The target is a DUF1476 domain-containing protein from Hyphomicrobiales.

Target sequence: MTTFDKREEAFEKQFVMDEELKFKAAARRNRLLGLWAAERLGLAGTEADSYARQVVVAEFDEGGDNAVVAKVNGDLAAKGVNPGEEEIRARMDELMAKAVAQVKAGL

Starting nanobody (the binder), numbered sequentially rather than by an antibody scheme: QVQLQESGGGLVQAGGSLRVSCAASGRTSEILKVAWFRQAPGKEREFLAAMVLRAFIKYGDSVRGRFTISRDYAKNSVDLQLDGLRPEDTAVYYCAAGDTIDLDWGPGEFDYWGQGTQVTVSS

Predicted complex (target, then binder):
Amino acid sequence: MTTFDKREEAFEKQFVMDEELKFKAAARRNRLLGLWAAERLGLAGTEADSYARQVVVAEFDEGGDNAVVAKVNGDLAAKGVNPGEEEIRARMDELMAKAVAQVKAGL
Amino acid sequence: QVQLQESGGGLVQAGGSLRVSCAASGRTSEILKVAWFRQAPGKEREFLAAMVLRAFIKYGDSVRGRFTISRDYAKNSVDLQLDGLRPEDTAVYYCAAGDTIDLDWGPGEFDYWGQGTQVTVSS
Repeated sequence: MTTFDKREEAFEKQFVMDEELKFKAAARRNRLLGLWAAERLGLAGTEADSYARQVVVAEFDEGGDNAVVAKVNGDLAAKGVNPGEEEIRARMDELMAKAVAQVKAGL
Repeated sequence: QVQLQESGGGLVQAGGSLRVSCAASGRTSEILKVAWFRQAPGKEREFLAAMVLRAFIKYGDSVRGRFTISRDYAKNSVDLQLDGLRPEDTAVYYCAAGDTIDLDWGPGEFDYWGQGTQVTVSS
């Protein structure tokens, strides 16, 4: 186990043990995903913020990650964008890394 | 556009229990977090507990282990179970709601407030 591996493992263990940080990261990820999708849906300002809120709510109110993917993919497909669920999940993974970094930095 | 109504207050003997409920009406899709506060005469409003969506629960230090926040899906309400009540728990209990998912629990983080329900604990 290298020093880098021990540092990465310590980060993940701390994050897993801190439910508040875990919640903040998931919520930020979904807000970022919603804003990304809102831009592709042609939404701006208050409408984009409202859409991003709906994406956050989709995970936490009843449906988890599957509900988020289904909502975003379905909404984009209805506008003819058609990214597919695989692309949405890949974007969520990318955004989760960003969200975790931002939450750990106090942003 | 959001209206909150507390219920379930009353008089109870020390050591007893009460359940207070918070029902919301109006544009309830704007509500992302619900919290309970209390205010005794001459004191500041004190944070008791909060629920963010169905995912995160926070308790104030003074009531941890005695009070339990939960959602009652049959009544579509957010309830606070008050166990092990003491005379110093006597206060007006307020439901509050906000439209952000930040984890800041000051009274200013909540845009909507109920009228309050009185809880009185006799010795």

Every structure, gain and loss described here was computed, not measured.

## Variant 1: CDR2

The first swap was Leu53→Phe, at a leucine that rested against target Val57 and Phe60. The binder was predicted to lose affinity relative to the starting design, which remained the reference. No reliable pose emerged, but an aromatic ring may fit this hydrophobic patch less well than a branched chain.

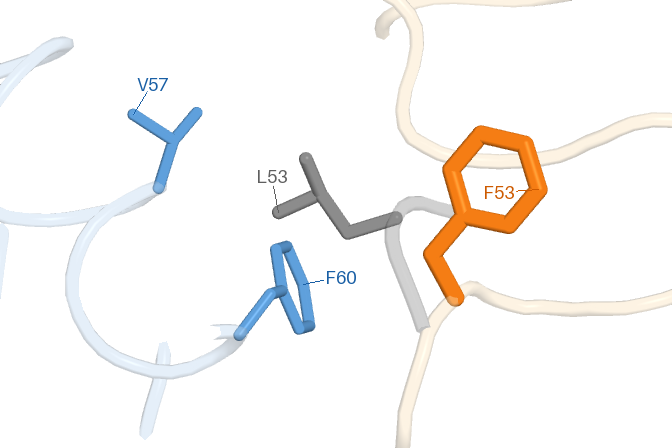
Leu53→Phe near target Val57 and Phe60, with the old side chain gray, the new one orange and target residues blue. These views use one predicted model apiece and draw its polar contacts as dashes; the discussion ignores those that don't recur across predictions.

## Variant 2: CDR1 and CDR3

In Lys33→Gln/Asp99→Trp/Ile101→Trp, the lysine had no stable target contact, the aspartate grazed target Arg53, and the isoleucine lay on target Ala27. The modeled complex suggested tighter binding, and this variant became the reference.

The pose shifted, and binder Leu32 lost its packing on target Arg53. Trp99 met target Arg53, Val56 and Val57, Trp101 met target Arg31, Arg53 and Val56, and Gln33 made no lasting contact. Broad indole rings can cover valines and lie along arginines, which plausibly helped, although the swaps were not separated.

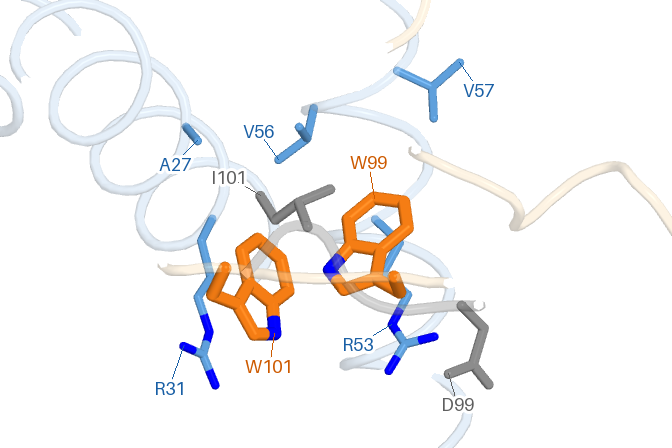
Ile101→Trp/Asp99→Trp with target Ala27, Arg31, Arg53, Val56 and Val57.

## Variant 3: CDR2 and CDR3

Leu53→Phe/Trp101→Met/Asp102→Gly replaced a leucine touching target Val57, Phe60 and Asp61, the new tryptophan on target Arg31, Arg53 and Val56, and an aspartate brushing target Lys24 and Arg28. With these swaps, the binder's hold was expected to loosen greatly. The pose was too uncertain to interpret, though losing both a ring and an acid beside basic residues could have contributed.

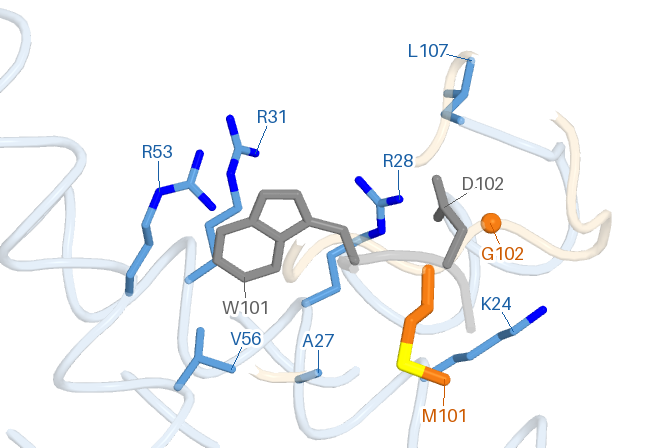
Trp101→Met/Asp102→Gly with target Lys24, Arg28, Arg31, Arg53 and Val56.

## Variant 4: CDR1 and CDR3

Next came Leu32→Tyr/Asp102→Thr/Leu103→Gly. Leu32 had skimmed target Phe23 and Val56, Asp102 had skimmed target Lys24 and Arg28, and Leu103 had pressed on target Glu20, Phe23 and Lys24. Predicted affinity fell far below the reference, and no dependable pose was found. Glycine cannot replace leucine's packing, but any of the swaps may have mattered.

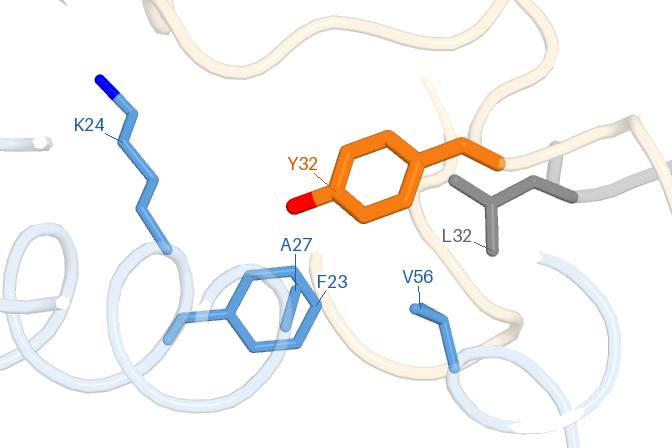
Leu32→Tyr near target Phe23, Lys24, Ala27 and Val56.

## Variant 5: CDR3

Thr100→Asn changed a residue that had no consistent target contact. The model indicated tighter binding, and the swap was carried forward.

Asn100 made no such contact either, but binder Asp104 gained a salt bridge with target Lys24, and binder Trp105 a hydrogen bond to target Glu20. Asparagine tolerates backbone angles that β-branched threonine disfavors, so it may have let the loop settle differently.

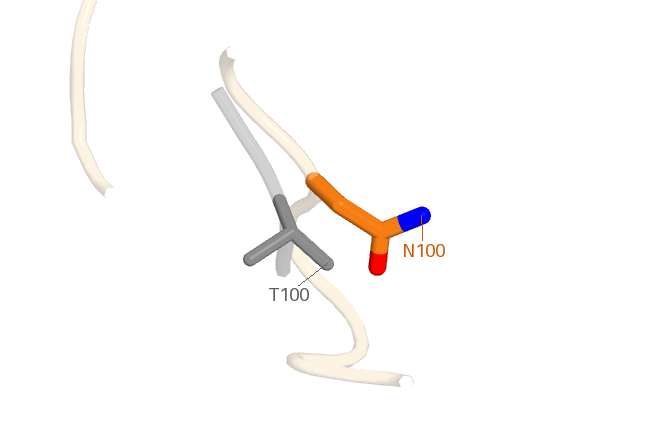
Thr100→Asn, with no target residue near enough to be drawn.

## Variant 6: CDR2

In Phe56→Tyr/Ile57→Thr, the phenylalanine had lain against target Glu19, Glu20 and Phe23, while the isoleucine had no regular partner on the target. The binder's hold was predicted to tighten, making this the reference.

Tyr56 kept target Glu20 and Phe23, and Thr57 remained uninvolved. Binder Ala55 left target Phe23 and formed a backbone-to-backbone hydrogen bond with target Phe60, which binder Val52 now also touched. The pair may have seated CDR2 better, though neither swap can be credited alone.

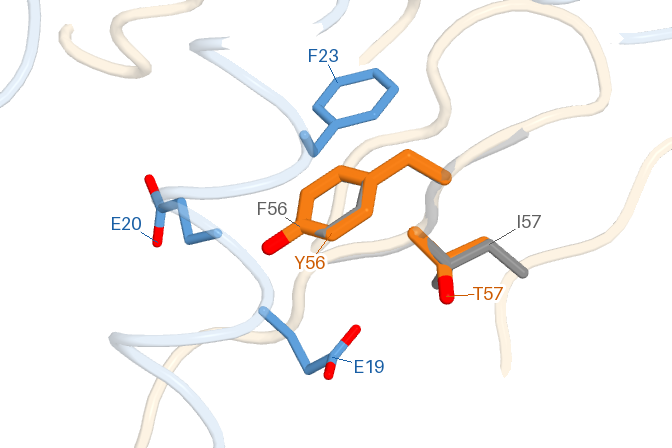
Phe56→Tyr/Ile57→Thr with target Glu19, Glu20 and Phe23.

## Variant 7: CDR1

Leu32→Tyr was tried alone, at a leucine only lightly touching target Val56 and Phe60. A large loss of affinity relative to the reference was predicted.

Tyr32 merely grazed target Val57. Binder Arg54 gained a salt bridge with target Glu62, but binder Val52 and Ala55 lost their packing and hydrogen bond, respectively, with target Phe60, and Trp101 left target Val56. The larger ring probably displaced the neighboring loops.

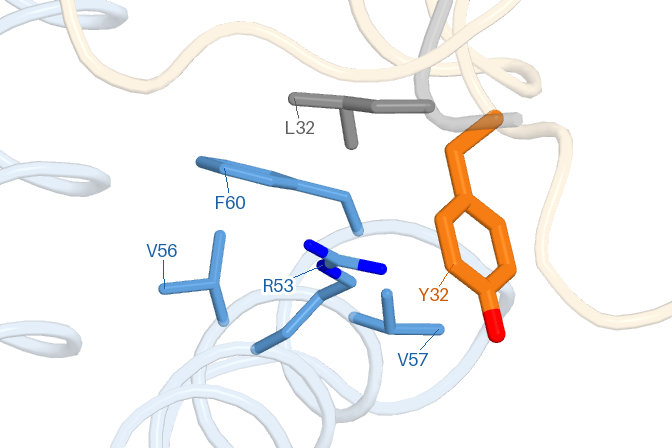
Leu32→Tyr with target Arg53, Val56, Val57 and Phe60.

## Variant 8: all three loops

Leu32→Tyr/Ala55→Lys/Trp101→Ile combined that swap with changes to the alanine bonded to target Phe60 and the tryptophan covering target Arg31, Ala52, Arg53 and Val56. The modeled complex suggested much looser binding.

Tyr32 met target Val56, Lys55 touched target Phe60 without the backbone bond, and Ile101 reached only target Ala27 and Arg31. Binder Arg54 also lost its backbone bond to target Phe60, suggesting that both CDR2 and CDR3 were compromised.

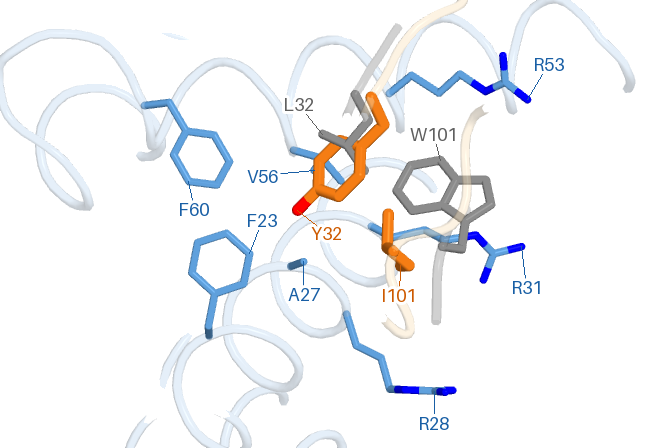
Trp101→Ile/Leu32→Tyr with target Ala27, Arg31, Arg53, Val56 and Phe60.

## Variant 9: CDR2

Leu53→Trp enlarged the residue set against target Val57, Phe60 and Asp61. The binder's hold was expected to weaken sharply.

Of those partners, Trp53 kept only Asp61. Binder Glu30 picked up target Ser50, but Ala55 lost its backbone bond and binder Lys58 its salt bridge with target Glu20. As with phenylalanine, the ring was probably too bulky here.

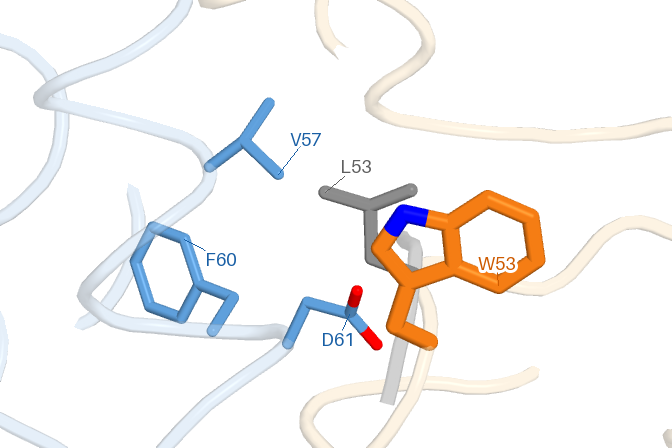
Leu53→Trp with target Val57, Phe60 and Asp61.

## Variant 10: CDR2

Ala55→Lys alone altered the small residue that touched target Phe60 and bonded to its backbone. Computed affinity dropped far below the reference.

Lys55 found no stable contact, binder Val52 left target Phe60, and binder Leu53 left target Val57 and Asp61. A long, charged chain seems ill suited to a spot where two backbones approach closely.

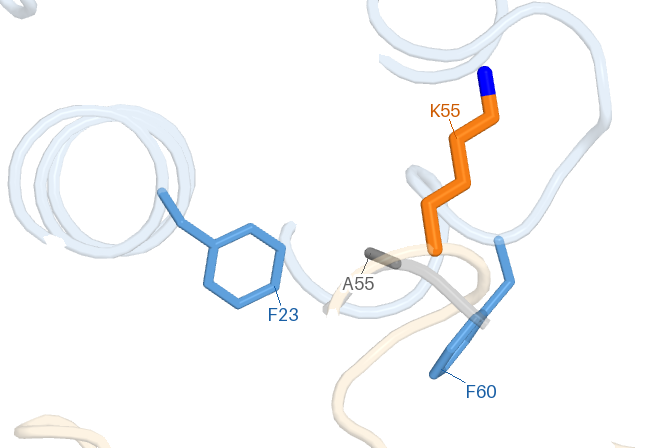
Ala55→Lys near target Phe23 and Phe60.

## Variant 11: CDR1 and CDR3

Glu30→Ser/Leu32→Tyr/Trp101→Ile changed a glutamate grazing target Arg53, the leucine beside target Val56 and Phe60, and the tryptophan spanning target Arg31 and Val56. The model pointed to far weaker binding.

Ser30 had no steady partner, Tyr32 lay on target Val56, and Ile101 on target Ala27 and Arg31. Binder Val52 and Leu53 both lost contacts, consistent with tyrosine again unsettling CDR2, though the serine's share was unknown.

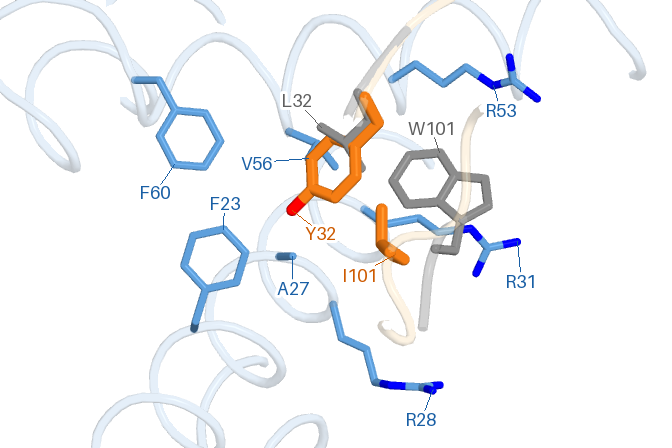
Trp101→Ile/Leu32→Tyr with target Ala27, Arg31, Arg53, Val56 and Phe60.

## Variant 12: CDR2

In Val52→Ala/Arg54→Tyr/Tyr56→Asn, the valine had touched target Phe23 and Phe60, the arginine had paired with target Asp61 and bonded to the backbone of target Phe60, and the tyrosine had covered target Glu20 and Phe23. The binder's hold was predicted to loosen greatly. No trustworthy pose resulted, perhaps because a charge pair and two packing side chains disappeared together.

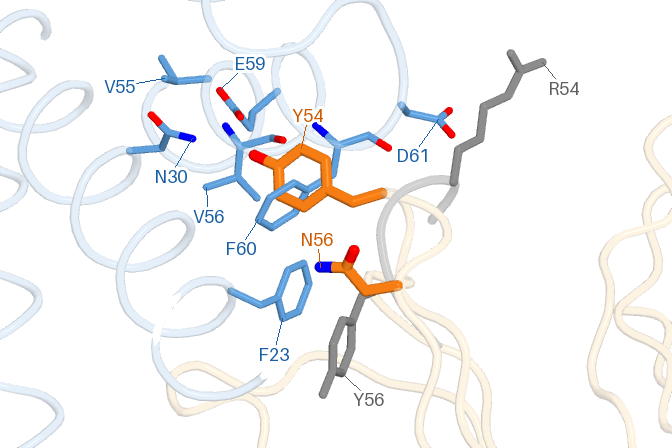
Arg54→Tyr/Tyr56→Asn laid onto the reference pose, with target Phe23, Phe60 and Asp61.

## Variant 13: CDR3

Trp101→Ile by itself restored the starting residue where the ring had covered target Arg31, Ala52, Arg53 and Val56. The binder was predicted to show a large loss of affinity.

Ile101 touched target Ala27 and Arg28 instead, and CDR2 lost contacts with target Phe23 and Phe60. This single swap suggested that the indole's reach helped position the whole binder.

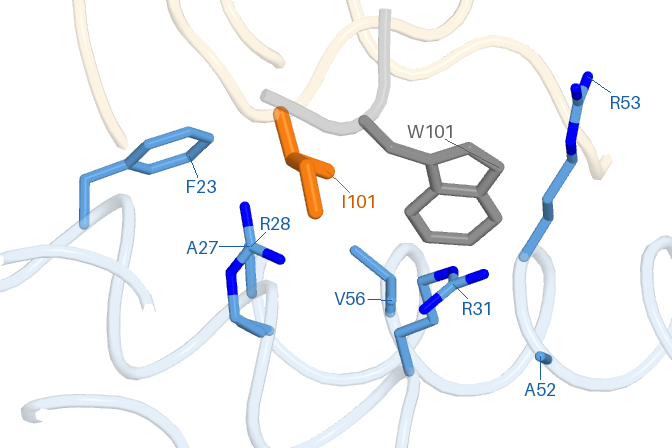
Trp101→Ile with target Ala27, Arg28, Arg31, Ala52, Arg53 and Val56.

## Variant 14: CDR1 and CDR3

Leu32→Tyr/Trp99→Gln/Asp102→Gln replaced the leucine near target Val56 and Phe60, the tryptophan on target Arg53 and Val57, and an aspartate by now salt-bridged to target Arg28. The modeled complex suggested much looser binding.

Tyr32 took over target Arg53 and Val57, while Gln99 only brushed target Arg53, and Gln102 target Lys24 and Arg28. The lost ring and charge may have mattered, but Tyr32 had been costly even alone.

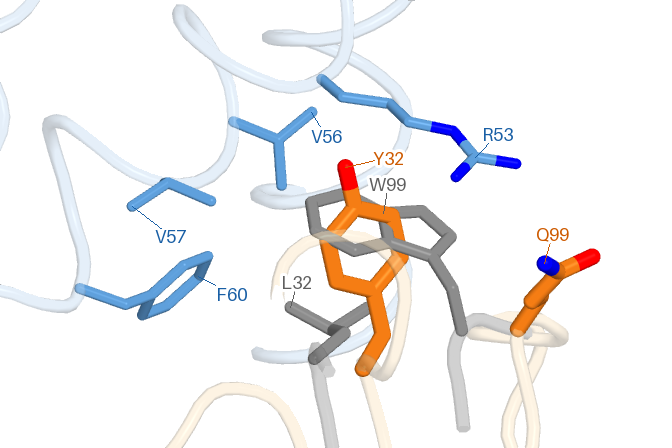
Trp99→Gln/Leu32→Tyr with target Arg53, Val56, Val57 and Phe60.

## Variant 15: CDR1 and CDR2

Leu32→Tyr/Leu53→Trp changed two leucines, one skimming target Val56 and Phe60, the other lying on target Val57, Phe60 and Asp61. The binder's hold was expected to slacken considerably.

Tyr32 met target Val56 and Val57, and Trp53 met target Val57 and Phe60. However, binder Arg54 and Ala55 both lost their backbone bonds to target Phe60, so the added bulk probably held the chains apart.

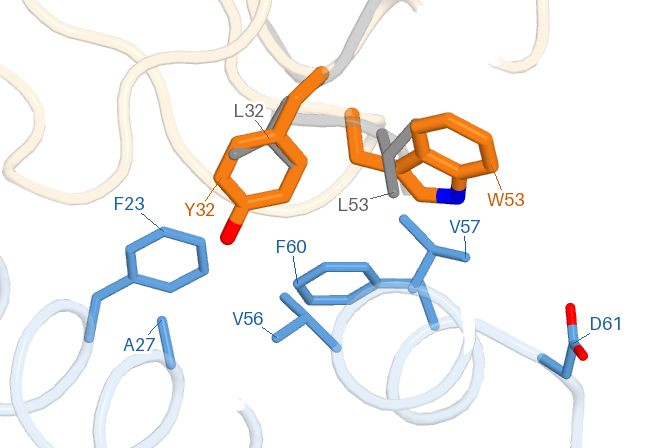
Leu53→Trp/Leu32→Tyr with target Val56, Val57, Phe60 and Asp61.

## Variant 16: CDR3

Trp101→Thr put a small polar residue in place of the ring on target Arg31, Ala52, Arg53 and Val56. Predicted affinity fell steeply relative to the reference.

The pose moved, Thr101 touched only target Ala27, and CDR2 again lost contacts with target Phe23 and Phe60. Like isoleucine, threonine was probably too short to span the site.

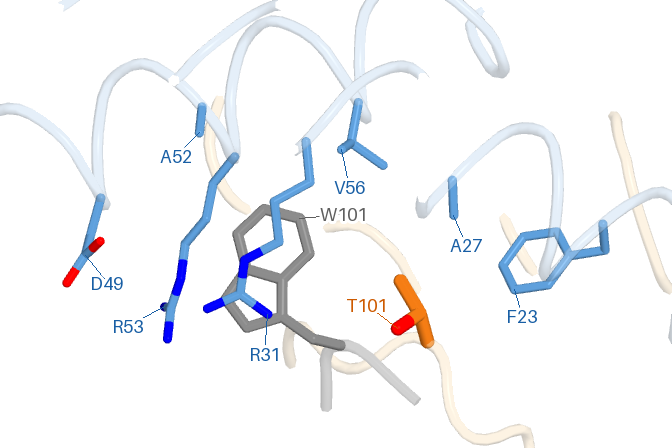
Trp101→Thr with target Ala27, Arg31, Ala52, Arg53 and Val56.

## Variant 17: CDR1 and CDR2

Leu32→Tyr/Ala55→Lys altered the leucine grazing target Val56 and Phe60 and the alanine bonded to that phenylalanine. The model indicated far looser binding.

Tyr32 lay on target Arg53 and Val57, Lys55 scarcely reached target Phe60, and binder Val52 and Leu53 lost contacts. Each swap had disturbed CDR2 alone, and neither appeared to compensate for the other.

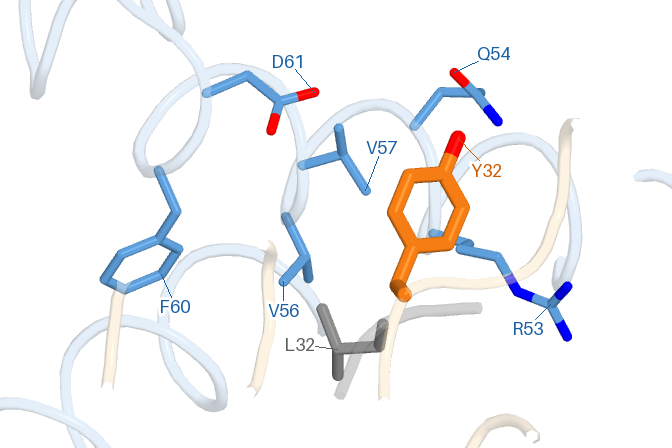
Leu32→Tyr with target Arg53, Val56, Val57 and Phe60.

## What the predictions favored

Variant 6 was the best overall, carrying Lys33→Gln/Phe56→Tyr/Ile57→Thr/Asp99→Trp/Thr100→Asn/Ile101→Trp. It was predicted to bind far better than the starting design, with moderate confidence in the modeled interface.

Final sequence: QVQLQESGGGLVQAGGSLRVSCAASGRTSEILQVAWFRQAPGKEREFLAAMVLRAYTKYGDSVRGRFTISRDYAKNSVDLQLDGLRPEDTAVYYCAAGWNWDLDWGPGEFDYWGQGTQVTVSS

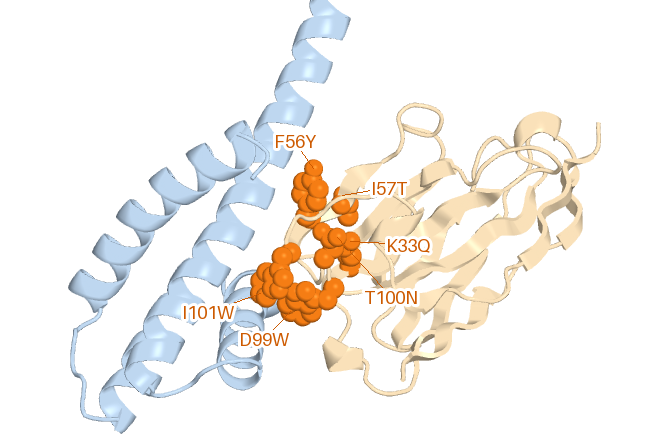
The final complex, with the target pale blue, the binder pale orange and side chains that differ from the start as orange spheres.

The predictions favored broad aromatic rings in CDR3 against the target's helical arginines and valines, most clearly binder Trp101, with Trp99 supported only by combined swaps. In CDR2 they favored compact side chains around target Phe60: binder Val52, Leu53 and Ala55, with backbone bonds from Arg54 and Ala55. Binder Tyr56 and Leu103 covered target Phe23, and Asn100 appeared to help indirectly.

Complementary charges accompanied this packing, although none was tested alone. Binder Arg54 paired with target Asp61, Lys58 with target Glu20, Asp102 with target Arg28, and Asp104 with target Lys24.

The swaps to avoid, by these predictions, were tyrosine at binder position 32, aromatic rings at 53, lysine at 55 and smaller residues at 101. New contacts elsewhere did not make up for loosening CDR2 from target Phe60.